# Fitting a nanobody to a ribonuclease P protein

A phenylalanine sits on a helix of our target, an aromatic ring among mostly charged neighbours. The target is the protein component of ribonuclease P from an unclassified member of the Flavobacteriaceae, and the binder is a nanobody.

Target sequence: MFSLPKLFRLKNENQIKLLFDKGKTITYGGITLKYLQTNDELKVGFSAPKRRFPKAVLRNKIKRRMRESFRLQYREILGVDFKGLGYFIFTSKKEVKTSDVHRTFTNILTKWKNSEA

Starting nanobody: EVQLVESGGGLVQPGGSLRLSCAASGRTDDTIYTGWYRQAPGKGRELVAGILEGDGTTGYADSVKGRFTISRDNAKNTLYLQMNSLRPEDTAVYYCAFYIVDLDVEDGGLYDYWGQGTLVTVSS

Folding the sequences together gives this model.
Amino acid sequence: MFSLPKLFRLKNENQIKLLFDKGKTITYGGITLKYLQTNDELKVGFSAPKRRFPKAVLRNKIKRRMRESFRLQYREILGVDFKGLGYFIFTSKKEVKTSDVHRTFTNILTKWKNSEA
Amino acid sequence: EVQLVESGGGLVQPGGSLRLSCAASGRTDDTIYTGWYRQAPGKGRELVAGILEGDGTTGYADSVKGRFTISRDNAKNTLYLQMNSLRPEDTAVYYCAFYIVDLDVEDGGLYDYWGQGTLVTVSS
Repeated sequence: MFSLPKLFRLKNENQIKLLFDKGKTITYGGITLKYLQTNDELKVGFSAPKRRFPKAVLRNKIKRRMRESFRLQYREILGVDFKGLGYFIFTSKKEVKTSDVHRTFTNILTKWKNSEA
Repeated sequence: EVQLVESGGGLVQPGGSLRLSCAASGRTDDTIYTGWYRQAPGKGRELVAGILEGDGTTGYADSVKGRFTISRDNAKNTLYLQMNSLRPEDTAVYYCAFYIVDLDVEDGGLYDYWGQGTLVTVSS
């Protein structure tokens, strides 16, 4: 069970409310991160827009690619004890390759880590 | 281009009720989050209630939980706030906001759109 576990999922109504009340935004490479510093363990969520990607299969594929890129990189870039809320939104006009999403996440996670300082 | 028009504000006695409406027009298909915010005189803007459009998860400020209900009529593209058991502390200008993905630009982005506000006054 080394996938992004359920405890990482952004499900709590108060957490989502905090993000859209107090959260900050990073946009890079067709992905937008809404994020907030907290004292609680890291929780993240992923979204893809319906207009550009009307088929649920494609939206789920996009979300899976973002989730996988996050899973593979967050420990090295953010750290194992990083705390906060993050909501990643795919804002590109087109589906992108897995390598492009991965590279974008490297940059977004680095920017997120640095915003903590 | 997105336009939001709030209505339903007014003067009401403590314990009374109001229903706010936010009619949205324009490109709203890629809305990620919608919410009602309020700003009391001399204070910052705060989120009152919101809906995460993907799964319909709602959230409320502690001060209004159990008294206010947010809802959306997708057919009318209208966001509502039912406000019950109103208190003087609820006096504020209420704004609706839509957070929408803009896919007309190359890299896209998440943009917030706001209405003009509607005044709610709770007073004896």

Every structure and outcome here is a computer prediction, untested by experiment. Residues are numbered sequentially along each chain, not by an antibody scheme.

That phenylalanine is the target's Phe20. In the starting design, the nanobody's Tyr33 and Tyr99 lie against it, and Tyr37 hydrogen bonds to its backbone. The binder's Leu47 and Leu52 touch the same helix, while Ile32 and Leu110 rest on the target's strands. The binder's Asp30 and Asp104 form salt bridges with Arg51 in a target loop, and CDR3, the third binding loop, runs past the target's Thr91.

Each trial mutates the best design so far, called the template, and is compared with it.

## Trial 1: L110W

L110W is predicted to weaken binding. Leu110, in CDR3, rests against the target's strand residues Thr32 and Ile89. With tryptophan there, the nanobody cannot be placed reliably. The larger ring may not fit against the strands, though there are no dependable contacts to confirm this.

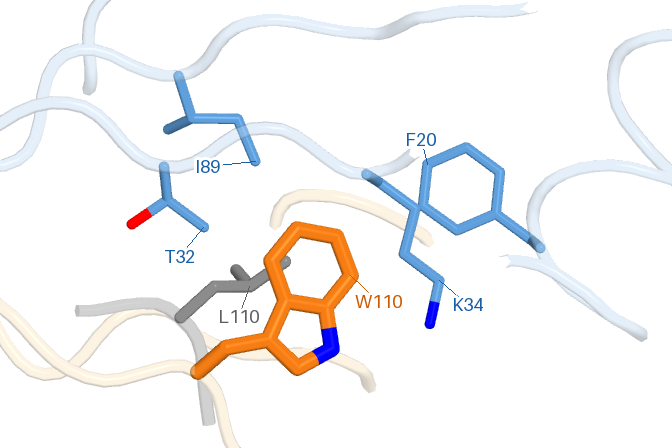
L110W beside the target's Phe20, Thr32, Lys34 and Ile89, with the old side chain gray, the new one orange and target residues blue. In every panel, a dashed line is a polar contact in that particular model; the description keeps to bonds found in a majority of the models.

## Trial 2: D29A + L52D

D29A + L52D comes out behind in the prediction. In the template, Asp29 of CDR1 only grazes the target's Arg51, while Leu52 of CDR2 sits against the target's Ile16 and Tyr87. The variant's position is uncertain. A charge on that hydrophobic patch is a plausible cause, but the two mutations cannot be separated.

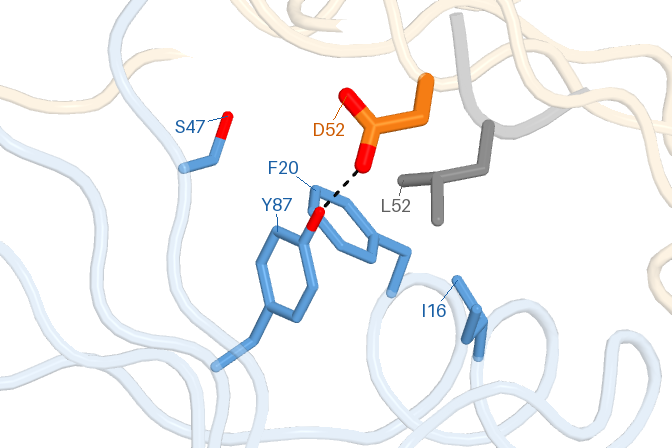
L52D with the target's Ile16, Phe20, Ser47 and Tyr87.

## Trial 3: Y99G + L110I

Computed binding goes down with Y99G + L110I. Glycine removes the binder's ring that lies against the target's Phe20, and isoleucine reshapes the side chain facing the target's Thr32 and Ile89. No trustworthy complex emerges, and either mutation could be responsible. The starting design remains the template.

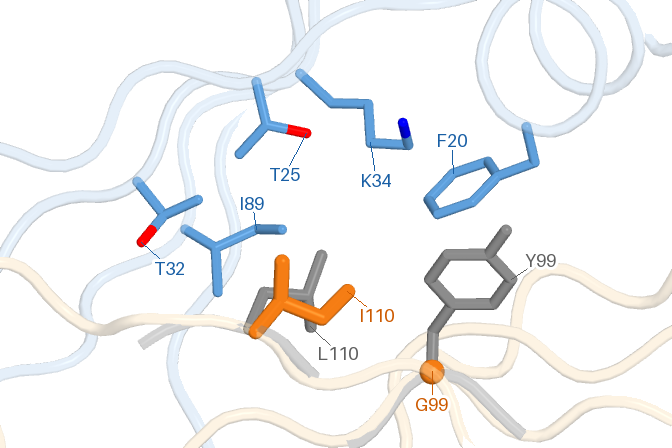
Y99G + L110I laid onto the earlier design's pose, near the target's Phe20, Thr32 and Ile89.

## Trial 4: L103G + E106V

L103G + E106V is predicted to be tolerated, with no real gain, so the template stays. The binder's Leu103 leans on the target's Arg52 and Thr91, which glycine only brushes. Glu106 of the binder has a faint contact with the target's Lys93, and valine holds none.

Elsewhere, salt bridges appear from the binder's Asp29 to the target's Arg51 and from its Asp104 to the target's Lys93. Gains and losses may be cancelling.

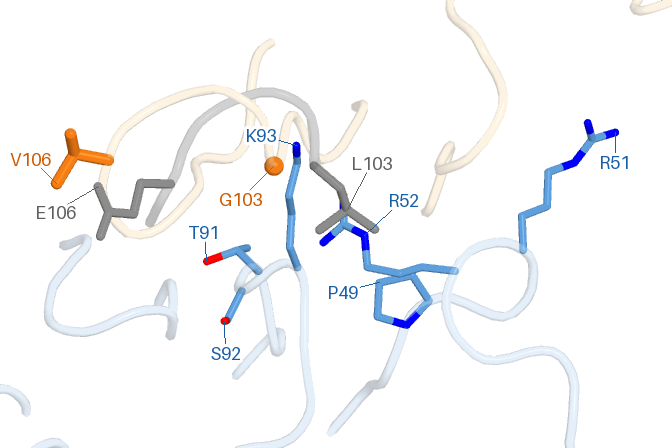
L103G + E106V with the target's Arg51, Arg52, Thr91 and Lys93.

## Trial 5: L103G

L103G alone is predicted to strengthen binding, and this variant becomes the template. The leucine's contacts with the target's Arg52 and Thr91 give way to a glancing touch on its Lys93, so direct contacts do not explain the gain. Glycine allows backbone shapes that other residues cannot adopt, which might let CDR3 settle more comfortably. The comparison also suggests that E106V offsets this benefit in trial 4.

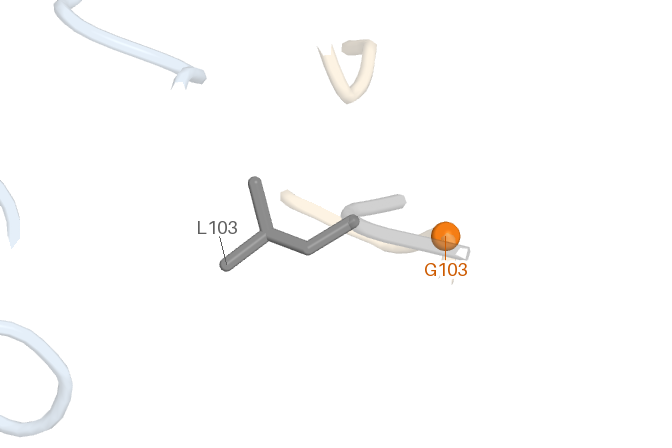
L103G, with the old binder laid onto the new pose and no target residue close enough to draw.

## Trial 6: T34V + E106L

T34V + E106L comes out ahead in the prediction, and both mutations are carried forward. Neither position keeps a lasting contact with the target, before or after. The visible gain is a backbone hydrogen bond from the binder's Gly108 to the target's Thr91, a pairing also seen in the starting design. The effect is probably indirect, perhaps through loop shape, and cannot be assigned to either mutation.

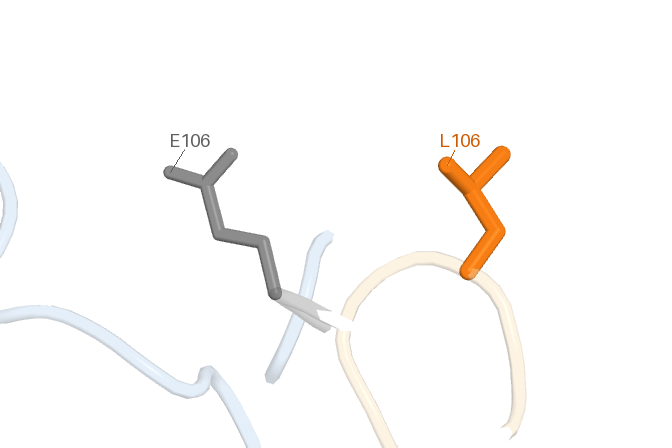
E106L, with the old binder laid onto the new pose and no target residue within drawing range.

## Trial 7: T57S

T57S leaves computed binding about where it was. Thr57, in CDR2, touches Glu13 and Ile16 on the target's helix. Serine, smaller by a methyl group, keeps Glu13 but loses Ile16, which suggests that this particular contact is worth little. The template is unchanged.

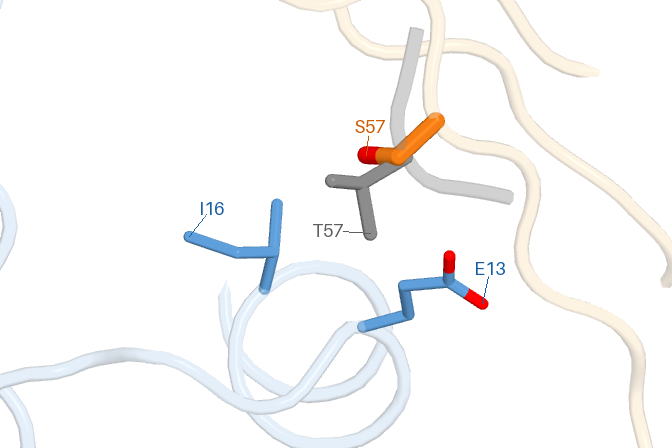
T57S next to the target's Glu13 and Ile16.

## Trial 8: T57S + Y111L

The T57S + Y111L variant is a better predicted binder and takes over as the template. Ser57 now has no persistent contact with the target, and binder position 111 has none as either tyrosine or leucine. Since T57S alone is neutral, the gain points to Y111L, by itself or together with the serine.

CDR3 appears to rearrange. Its Leu106 gains a backbone-to-backbone hydrogen bond with the target's Lys93 and lies against the neighbouring Lys94, while its Leu110 leaves the target's Thr32 and Ile89. A residue outside the interface can apparently change which parts of its loop reach the target.

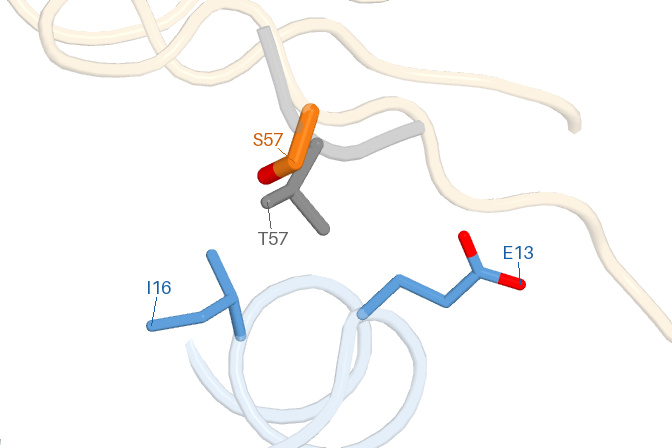
T57S with the target's Glu13 and Ile16.

## Trial 9: D29N

D29N is predicted to be damaging. In this template, the binder's Asp29 lies against the target's Arg51 and forms a salt bridge with it. Asparagine is nearly the same size, stays in contact and makes a hydrogen bond, but it is neutral. The lost charge pairing is therefore the likely cost.

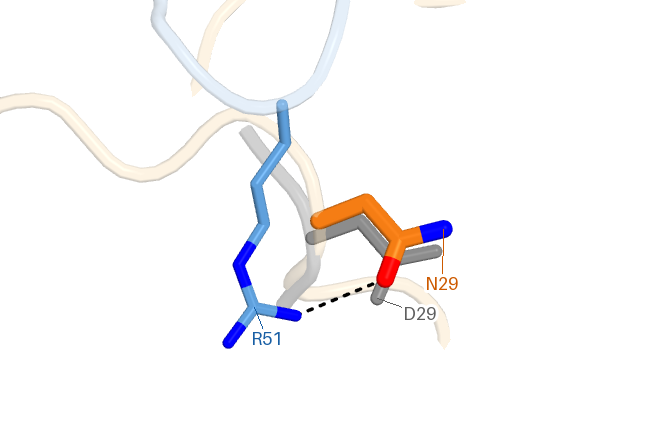
D29N beside the target's Arg51.

## Trial 10: G59A

Computed binding falls sharply with G59A. Gly59, in CDR2, just skims the target's Glu13 and Lys17, whereas alanine presses against both and against Ile16.

The binder's Leu52 gains contact with the target's Phe20, but its Leu47 and Tyr99 lose that ring, and its Tyr33 loses the target's Ile16. The added methyl group seems to act as a wedge, shifting the helix out of its seat.

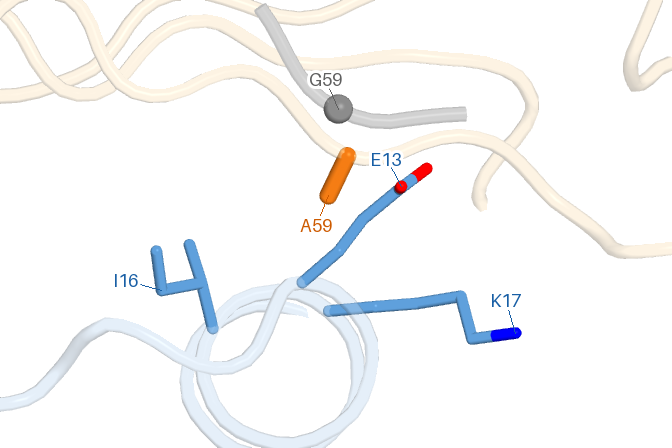
G59A facing the target's Glu13, Ile16 and Lys17.

## Trial 11: I32P + L106F

I32P + L106F gives a much poorer predicted binder. In the template, Ile32 nestles against the target's Pro49 and Ile89, and Leu106 against the target's Lys93 and Lys94. The variant has no reliable placement. Proline could distort CDR1, or phenylalanine could be too bulky for its spot in CDR3.

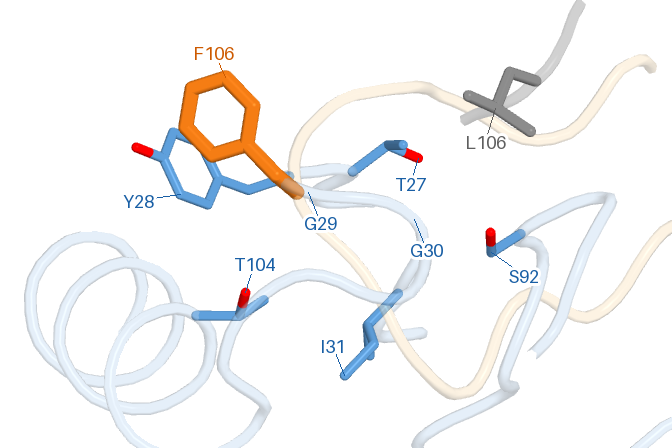
L106F laid onto the earlier design's pose, near the target's Tyr28, Gly29, Gly30 and Ser92.

## Trial 12: V105W + L106T

V105W + L106T comes out far behind in the prediction. The binder's Val105 hardly reaches the target's Lys93, and tryptophan merely brushes the target's Thr91 and Ser92. Threonine at binder position 106 loses the backbone hydrogen bond to Lys93 and the packing against Lys93 and Lys94.

The disturbance spreads: the binder's Asp30 loses its hydrogen bond to the target's Arg52 backbone, and its Leu52 leaves the target's Tyr87, although its Leu110 returns to the target's Thr32. Either mutation might have displaced CDR3.

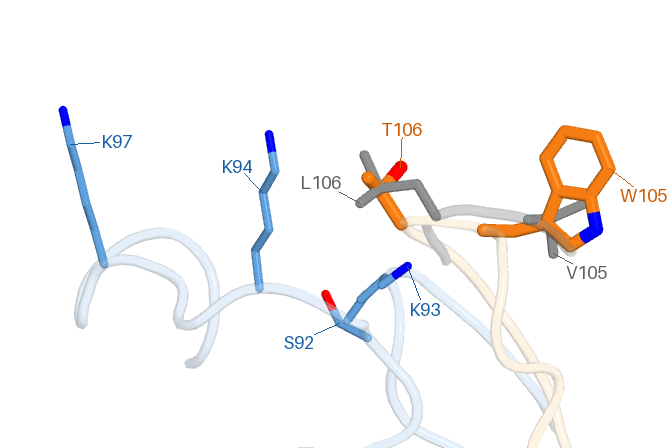
V105W + L106T with the target's Ser92, Lys93, Lys94 and Lys97.

## Trial 13: L106I + G108F

L106I + G108F is predicted to weaken binding severely. Both binder positions use their backbones in the template, Leu106 bonding to the target's Lys93 and Gly108 to its Thr91. Isoleucine branches close to the backbone, and phenylalanine adds a ring where there was no side chain. Either could spoil this close approach, but the variant's structure is too uncertain to tell.

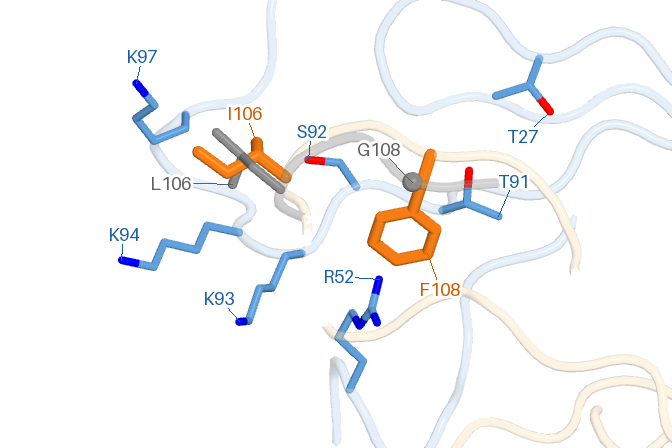
L106I + G108F laid onto the earlier design's pose, near the target's Thr91, Ser92, Lys93 and Lys94.

## Trial 14: T31V + L106D

T31V + L106D finishes level in the prediction, and the template stays. Binder position 31 makes no lasting contact in either form. The new Asp106 keeps the backbone hydrogen bond with the target's Lys93, adds one to its Ser92, and trades packing against its Lys94 for a salt bridge.

That residues as different as leucine and aspartate both serve suggests that the backbone pairing matters more here than a hydrophobic side chain.

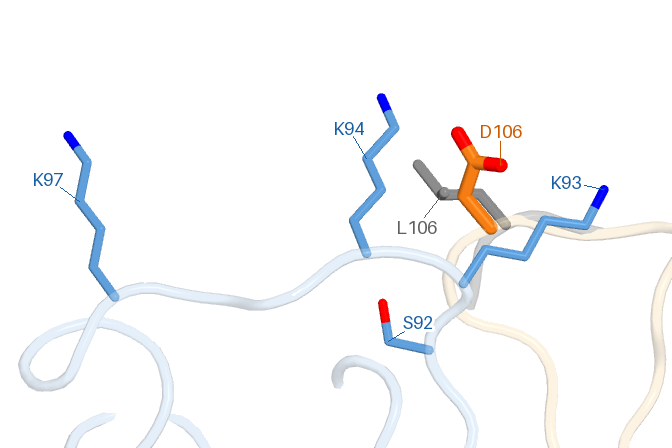
L106D with the target's Ser92, Lys93, Lys94 and Lys97.

## Trial 15: I32P + Y99H

I32P + Y99H is predicted to be highly damaging. It replaces the binder's isoleucine on the target's Pro49 and Ile89, and puts a smaller, more polar ring where tyrosine meets the target's Phe20. No dependable complex results. Proline at position 32 is shared with trial 11, which makes it a suspect, though it is never tested alone.

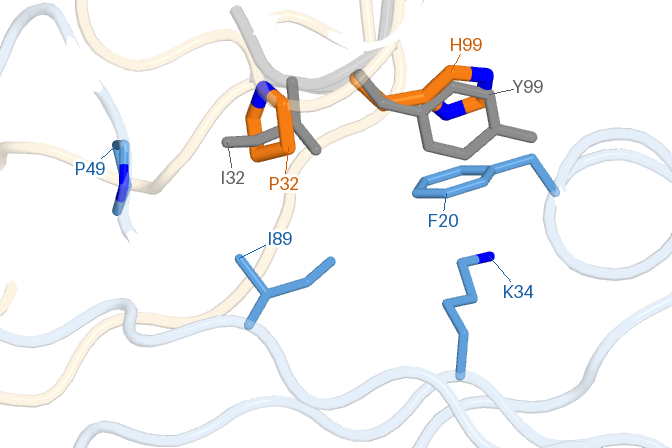
I32P + Y99H with the target's Phe20, Lys34, Pro49 and Ile89.

## The final design

The best design is the template from trial 8, carrying T34V + T57S + L103G + E106L + Y111L. It is a far better predicted binder than the start, with moderate confidence in its modelled interface.

Final nanobody: EVQLVESGGGLVQPGGSLRLSCAASGRTDDTIYVGWYRQAPGKGRELVAGILEGDGSTGYADSVKGRFTISRDNAKNTLYLQMNSLRPEDTAVYYCAFYIVDGDVLDGGLLDYWGQGTLVTVSS

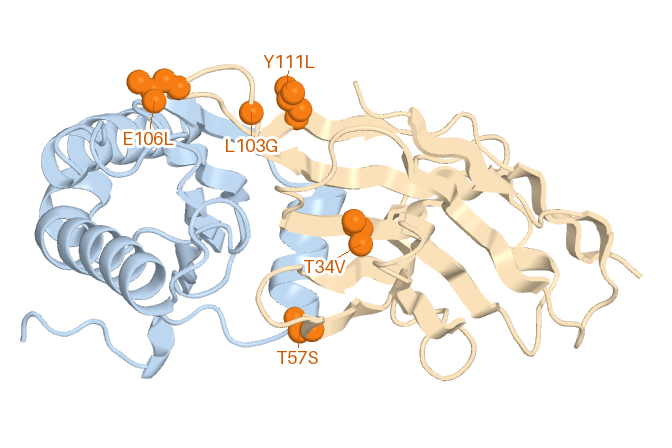
The final complex, with the target pale blue, the binder pale orange and side chains that differ from the start as orange spheres.

## What this target wants

Around the target's Phe20 and Ile16, the predictions favor aromatic and aliphatic side chains, supplied by the binder's Tyr33, Leu47, Leu52 and Tyr99, with Gly59 leaving room for the helix. The binder's Ile32 covers the target's Pro49 and Ile89. Opposite the target's Arg51 and Arg52, the best design places the acidic Asp29 and Asp30, with direct support for the charge at 29.

Along the target's Thr91 to Lys94, the predictions favor a CDR3 that makes backbone hydrogen bonds, with glycine at 103 and 108 and leucine or aspartate at 106. Leucine at binder position 111 appears to help indirectly.

The clearest things to avoid in the binder are added bulk at 59 and loss of the charge at 29, along with tryptophan at 110 in the starting design. Proline at 32, aspartate at 52, glycine or histidine at 99, large rings at 105, 106 or 108, and valine, threonine or isoleucine at 106 also look unfavorable in the predictions, though each appears only alongside another mutation.